Side-chain changes in a minibinder against an amino acid-binding protein

The target, an amino acid-binding protein from an Acidobacteriota bacterium (possibly one domain of it): MRYAKELTLRLANRSGLLAEITSALWRKGVNIHAFSAEVDGRDGTLHLIVDKFTVAKKTLVESGWEAAEEKVLVLTLADKPGSLAFIASKLAEMGIDIRHAYAGAGDKGKTRMYLGVSDLTQARKALR

The starting design, a 63-residue minibinder: SPIEVMAAAISVRVRDRDGDPREMIEQATIVYEDLAAFFGPDHPAVRALREAIERKAEEVARS

The two are predicted to dock like this:
């Protein structure tokens, strides 16, 4: 079980915003491995897993977006019903909140999951 | 309940704290149009988001 660096942007949802962000990264040769857009009312949060983290963060900051670095858990789950629910129940038993979760590319029969959690150290222990 | 999509390494979750499903549909449509413009309307996540928006709109029309 591993960690990954995640870029997190908090911004108001508006027309054209996601296209601007993704185009800016594409022009710098940054590949997006996983993308999560959360909207609550009109407030947006964008989570990105990328191949060139330092280039990506610099690009977004220079373009005027607030981009923060966070750590997330990386899990590979069997592509079966209940796999994520099992992980979620184990974390809940330890009092660990999942703040957000999203899928990335994976091998056949497997799903790569990225989990933002309240306590990375304890979550890693709970999932061993 | 929120509008959610998780497909092809793209995840979208749209909800409204105030329980206004029309605003939620509007905000999800903004996201849909951006993703469609960049990834194309045939991208699996873009298609799934369109379908999720349509299902929510039908649900709201019946309630």
């Amino acid at each position: 079980m591993r960690y990954a660096k995640e870029l997190t942007l908090r911004l108001a949802n508006r027309s054209g915003l996601l296209a601007e962000i993704t185009s800016a990264l594409w022009r710098k040769g940054v590949n997006i491995h996983a993308f999560s857009a959360e909207v609550d009312g009109r407030d947006g949060t964008l989570h990105l897993i990328v191949d060139k983290f330092t280039v990506a963060k610099k690009t977004l900051v220079e373009s005027g977006w607030e981009a923060a670095e966070e750590k997330v858990l990386v899990l590979t789950l069997a592509d079966k019903p209940g796999s994520l629910a099992f992980i979620a129940s184990k974390l809940a038993e330890m009092g660990i909140d999942i703040r957000h979760a999203y899928a990335g590319a994976g091998d056949k029969g497997k799903t790569r999951m990225y989990l933002g959690v309240s306590d990375l150290t304890q979550a890693r222990k709970a999932l061993r | 309940s929120p509008i959610e999509v998780m497909a092809a390494a793209i995840s979208v979750r749209v909800r409204d704290r105030d329980g206004d499903p029309r605003e939620m549909i509007e905000q999800a449509t903004i996201v849909y149009e951006d993703l469609a413009a960049f990834f194309g309307p045939d991208h699996p996540a873009v298609r799934a988001l369109r379908e999720a928006i349509e299902r929510k709109a039908e649900e709201v029309a019946r309630s």

The site included a target strand running from H33 to D40, a neighboring helix bearing L18, T22 and W26, and the loops around N13, R42 and G104. The binder paired its second strand with the target strand and laid its first helix alongside. All structures and binding effects described here came from prediction, not measurement. Each candidate was made from the best design so far, the incumbent, and compared with it. Changes always refer to binder residues.

Candidate 1. L35K altered a helix leucine that rested against the target's L18 and F35. The result was a far poorer predicted binder, with no reliable placement on the target. Lysine probably brought a charge into a hydrophobic patch that offered nothing to compensate for it.

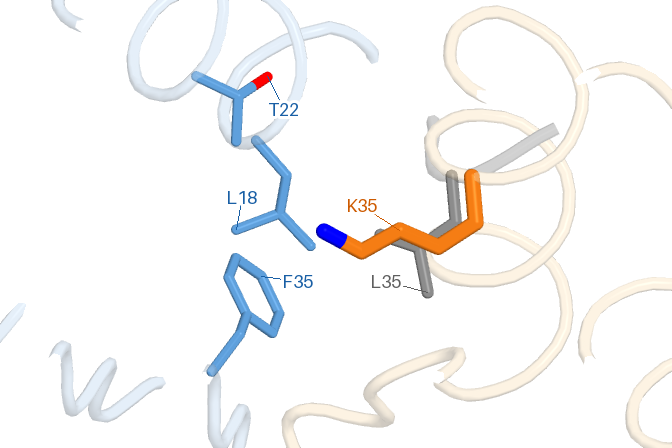
L35K near target L18, T22 and F35, with the old side chain gray, the new one orange and target residues blue. In every panel, a dashed line is a polar contact in that particular model; the description keeps to bonds found in a majority of the models.

Candidate 2. R17P replaced a loop arginine that lay against the target's D40 and formed a salt bridge with it. Predicted binding was about the same, and the incumbent stayed. Proline still touched D40 but could not pair with its charge, suggesting that the bridge was dispensable or that a stiffer loop made up for it.

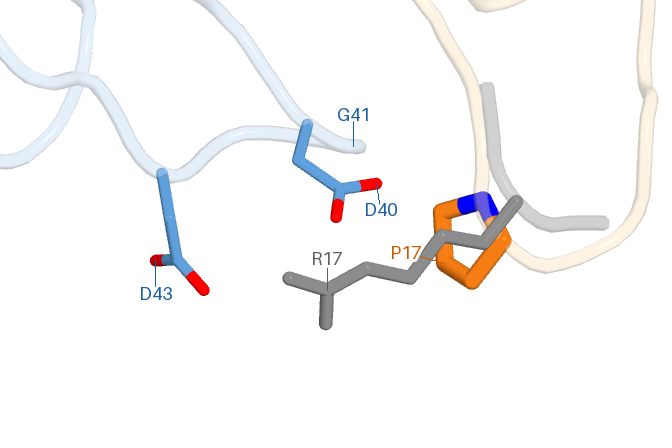
R17P with target D40, G41 and D43.

Candidate 3. E23K reversed the charge of a helix residue that formed a salt bridge with the target's R42. This made neither a better nor a poorer predicted binder, and it was not kept. The lysine found no steady partner, binder R17 lost hold of target D40, and binder Q27 gained contact with target G41. Both salt bridges apparently contributed little.

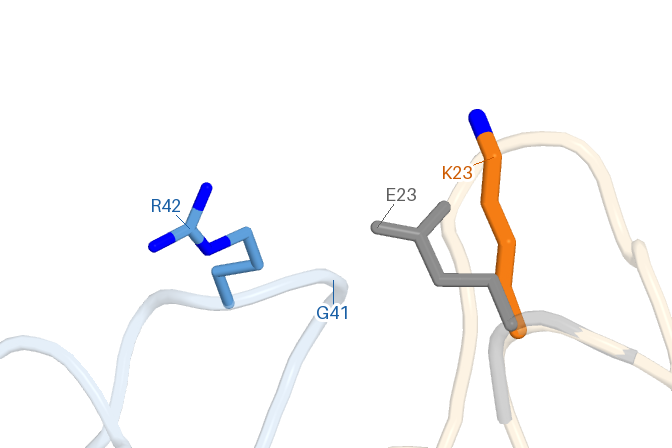
E23K beside target G41 and R42.

Candidate 4. R15D changed a strand arginine whose backbone hydrogen-bonded to the target's V39 and G41, and whose side chain lay along D40 in a salt bridge. A far poorer predicted binder emerged, lacking a dependable bound structure. Aspartate may have repelled D40, and its low preference for strands could have disturbed the backbone pairing.

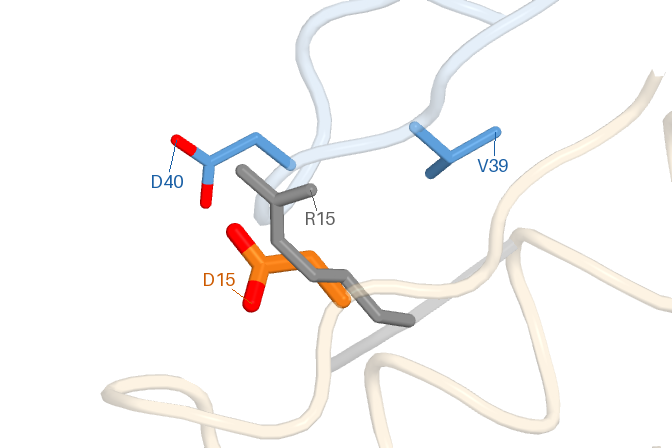
R15D with target V39 and D40.

Candidate 5. R17G removed the loop side chain that paired with the target's D40. This candidate was a much poorer predicted binder and could not be docked with confidence. Since proline had been tolerated here, the missing charge was an unlikely sole cause. Glycine more plausibly left the loop too flexible.

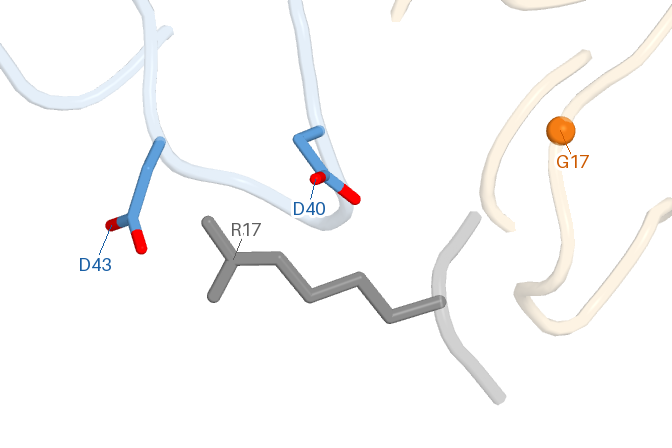
R17G near target D40 and D43.

Candidate 6. D16K/Q27Y changed a loop aspartate that grazed the target's D40 and G41, and a helix glutamine that touched V39 and R42 and hydrogen-bonded to N13 through both backbone and side chain. Together they gave a far poorer predicted binder whose position was uncertain. Tyrosine may have been too bulky to take over glutamine's bonding, but the two effects could not be separated.

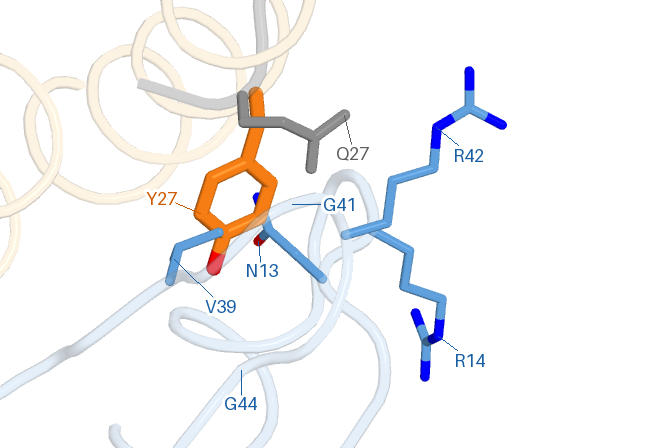
Q27Y among target N13, R14, V39, G41, R42 and G44.

Candidate 7. I30G took away a helix side chain that leaned on the target's R14. It produced a much poorer predicted binder, with no trustworthy complex. Glycine offers no side chain for packing and tends to destabilize helices, so both the contact and its support may have suffered.

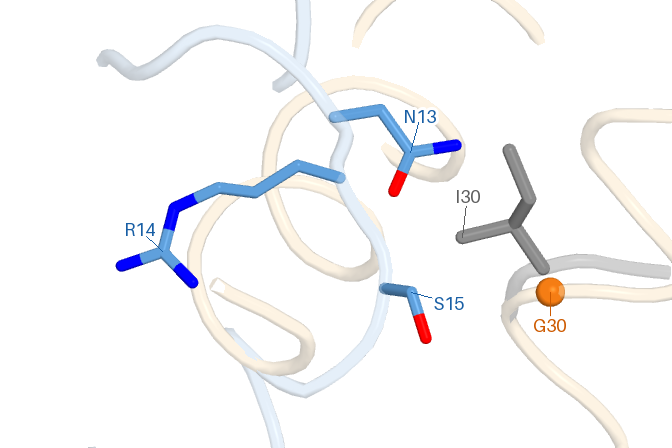
I30G near target N13, R14 and S15.

Candidate 8. E26R reversed the charge at a helix position with no steady target contact. The candidate was a better predicted binder and became the incumbent. Arginine made no lasting contact either, and binder M6 lost touch with target Y102, so the contacts did not explain the gain.

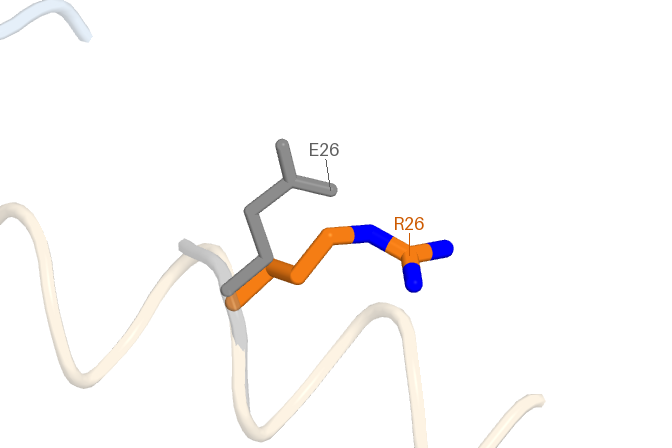
E26R, with no target residue close enough to be drawn.

Candidate 9. I10V/V12E altered two strand residues: I10 sat against the target's F35, while V12 only brushed A37. The pair made a far poorer predicted binder, and no convincing arrangement was found. Glutamate may have put a charge on the strand's hydrophobic face, and valine may have covered F35 less well. Neither change was tested alone.

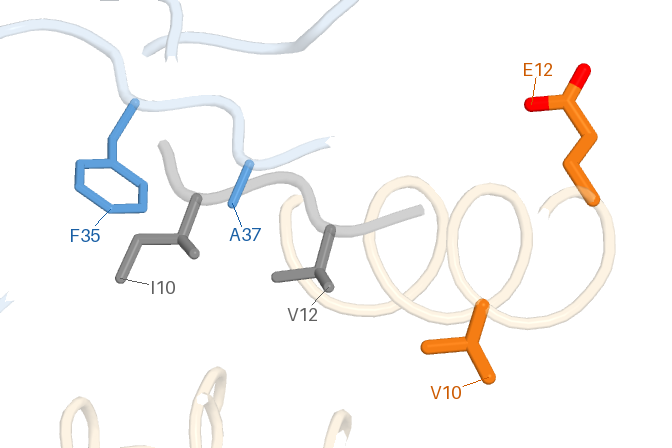
I10V/V12E with target F35 and A37.

Candidate 10. F38L replaced a helix phenylalanine that touched the target's T22 in the incumbent. It was an about equally good predicted binder, so the incumbent remained. Leucine reached target L18, A19, T22 and W26, while binder F39 gained contact with W26. An aromatic ring seemed unnecessary here, and touching more residues brought no evident advantage.

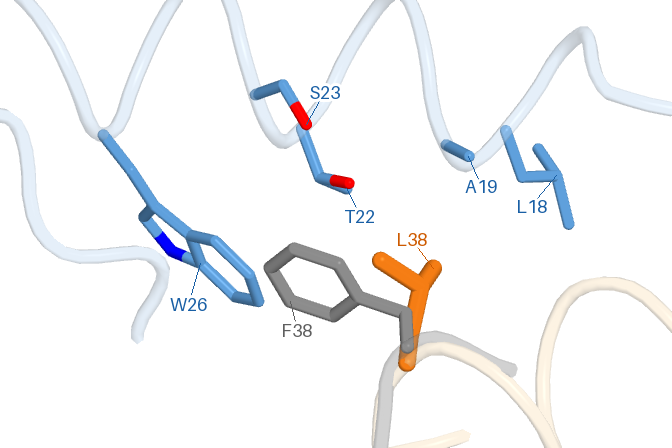
F38L against target L18, A19, T22, S23 and W26.

Candidate 11. D16R changed the loop aspartate that lay at the fringe of the target's D40 and G41. The outcome was a much poorer predicted binder, without a credible binding position. Such faint contacts hardly explained the loss, and aspartate may instead have shaped the binder's own loop. This also raised the possibility that D16K alone had been enough to impair candidate 6.

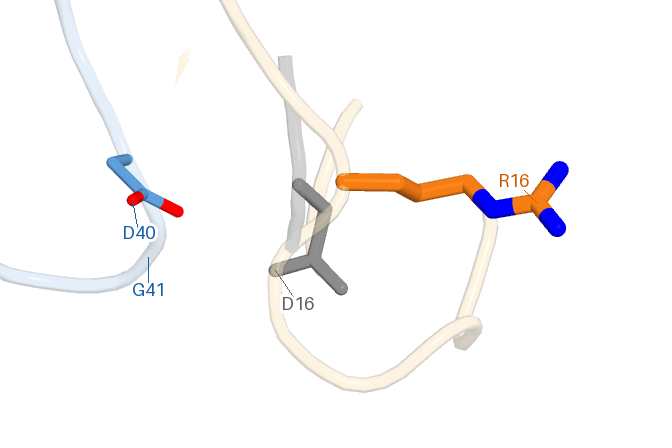
D16R beside target D40 and G41.

Candidate 12. D34S shortened a helix aspartate that nestled against the target's G16 and L18 and hydrogen-bonded to the backbone of G16, L17 and L18. This was a poorer predicted binder. Serine kept only the contact with L18. Backbone NH groups at the start of a helix welcome a negative charge, and the shorter, neutral serine probably could not cap the target helix as aspartate had.

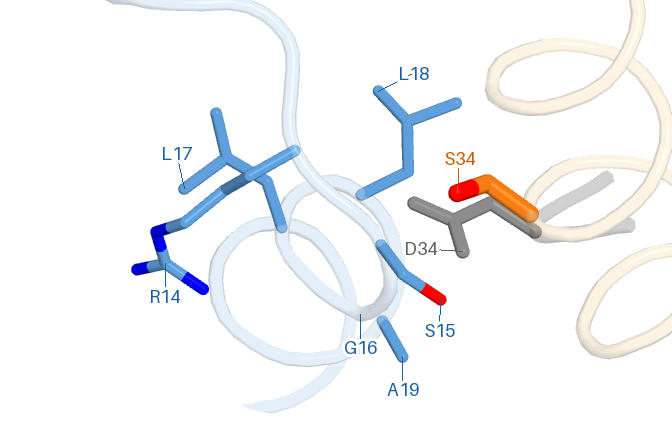
D34S facing target R14, S15, G16, L17, L18 and A19.

Candidate 13. V14L/D16E lengthened both a strand valine that touched the target's V39 and the loop aspartate bordering D40 and G41. Though chemically conservative, the pair yielded a far poorer predicted binder that could not be placed reliably. Either change could have been responsible. Because glutamate kept the negative charge, any harm at position 16 would point to size or shape.

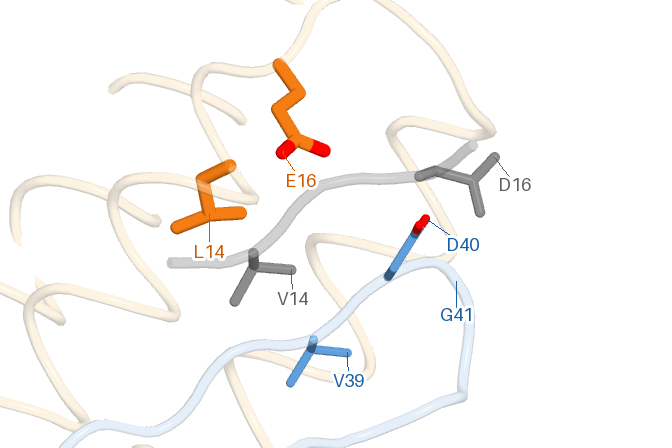
V14L/D16E with target V39, D40 and G41.

Candidate 14. A8G trimmed a loop alanine that had no steady contact with the target. A better predicted binder resulted, and it took over as incumbent, retaining E26R. Glycine made no steady contact, and binder S11 lost its contact with target Y102. Added backbone freedom may have eased the approach to the paired strand, although the contacts offered no explanation.

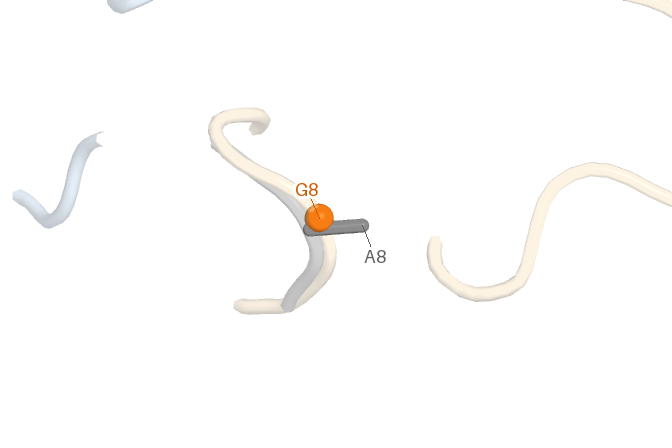
A8G, with no target residue near enough to be shown.

Candidate 15. A9G/A37L changed two alanines. A9, in the loop, hydrogen-bonded backbone to backbone with the target's F35 and touched G104, whereas A37, in the helix, had no steady target contact. The combination was a better predicted binder, and both changes were carried forward. G9 kept the backbone bond but lost G104, and L37 just reached target A19. These small differences did not show which change had helped.

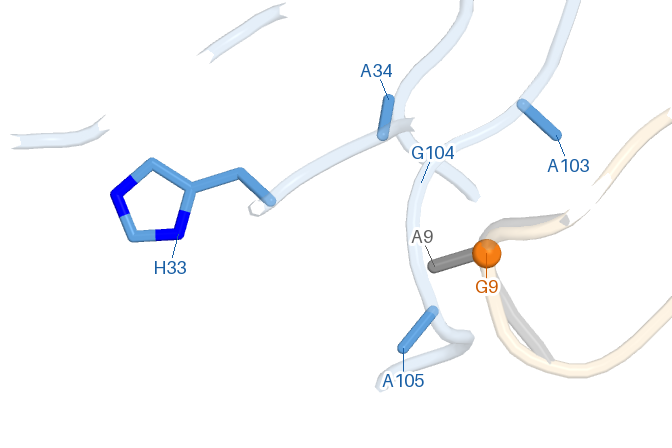
A9G near target H33, A34, A103, G104 and A105.

Candidate 16. V14E put an acid in place of the strand valine resting on the target's V39. The candidate was a far poorer predicted binder. Glutamate only skimmed V39, and binder R17 lost the links it had in the incumbent: a hydrogen bond to the target's D40 backbone, contact with G41 and a salt bridge with D43. A compact hydrophobic residue probably braced both the strand and the following loop.

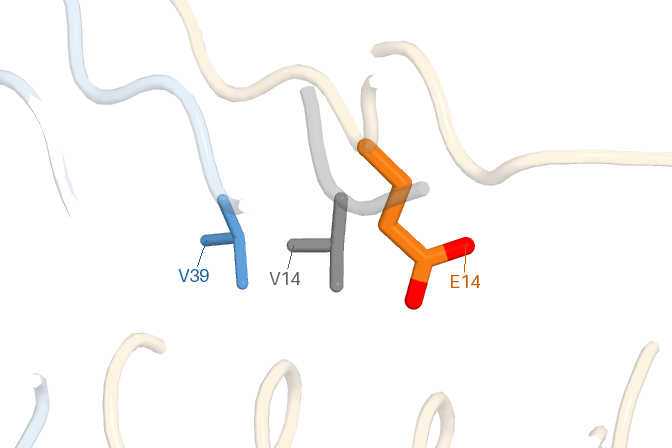
V14E next to target V39.

Candidate 17. V31E replaced a helix valine that lay against the target's L18. It gave a much poorer predicted binder. Glutamate touched L18 and V39 and hydrogen-bonded to N13, and binder L35 gained contact with L18. However, binder Q27 lost its backbone bond to N13, I30 left target R14, and D34 left target A19. The new bond probably could not repay burying a charge and unsettling these neighbors.

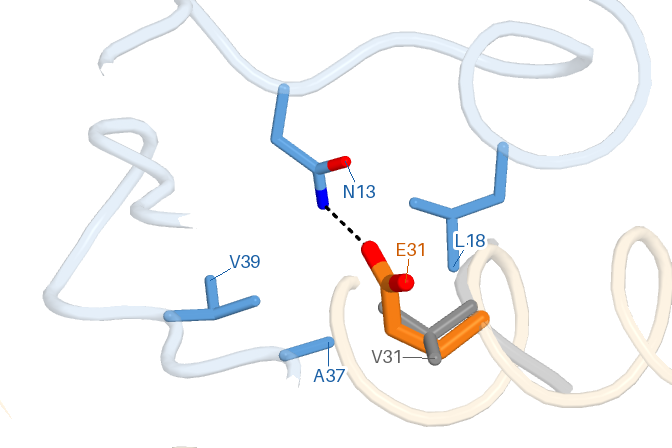
V31E among target N13, L18, A37 and V39.

Candidate 18. F39M changed a helix phenylalanine that touched the target's T22. A poorer predicted binder followed, with methionine making no steady target contact. Binder I30 gained target N13 and L35 gained L18, but binder V31, D34 and F38 lost target L18, A19 and S23, respectively. The rigid ring may have helped to seat the helix.

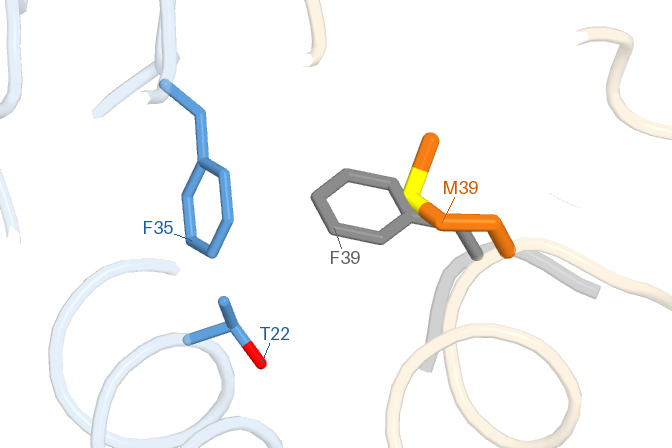
F39M near target T22 and F35.

Candidate 19. L37E replaced the helix leucine that lightly touched the target's A19. It was about as good a predicted binder as the incumbent, which was retained. Glutamate touched A19 just as lightly, and binder R15 regained its salt bridge with target D40. This position seemed tolerant, hinting that A9G mattered more in candidate 15, though it was never tested alone.

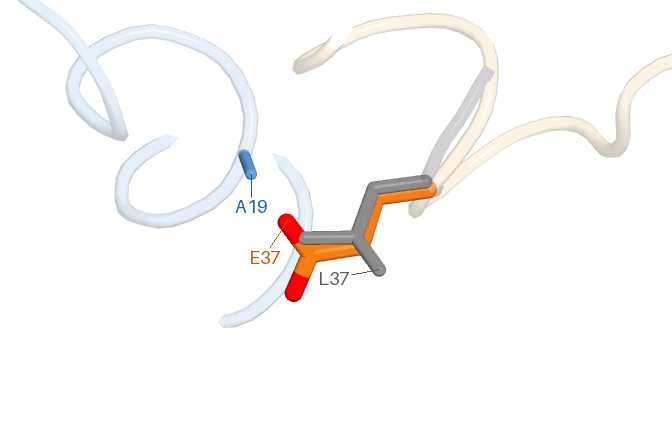
L37E beside target A19.

The best design overall was candidate 15, carrying A8G/A9G/E26R/A37L. It was a far better predicted binder than the start and had a confidently modelled interface.

Its sequence: SPIEVMAGGISVRVRDRDGDPREMIRQATIVYEDLALFFGPDHPAVRALREAIERKAEEVARS

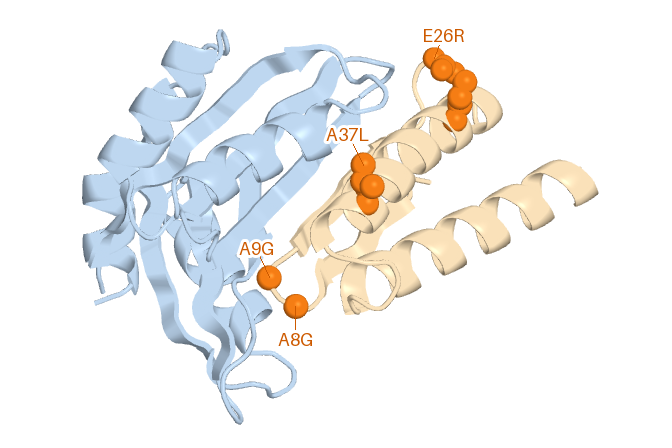
The final complex, with the target pale blue, the binder pale orange and side chains that differ from the start as orange spheres.

The predictions favored a binder that paired its backbone, at positions 9, 11, 13 and 15, with the target's F35, A37 and V39. They favored hydrophobic side chains alongside that pairing: V14 against target V39, V31 against L18, L35 against F35 and I30 against R14. Near target T22, phenylalanine was preferred to methionine at binder position 39, while phenylalanine or leucine served at 38. Among polar residues, the predictions favored D34 to cap the target helix and D16 in the binder's loop. Q27, which bonded to target N13, and I10, which touched F35, were retained but never varied alone.

The changes to avoid, on these predictions, were charges at binder positions 14, 31 and 35, aspartate at 15, arginine at 16, and glycine at 17 or 30. The salt bridges made by R17 and E23 appeared optional. Predicted gains came from the margins of the interface, with arginine at 26, glycine at 8 and the A9G/A37L pair, while the central contacts were preserved.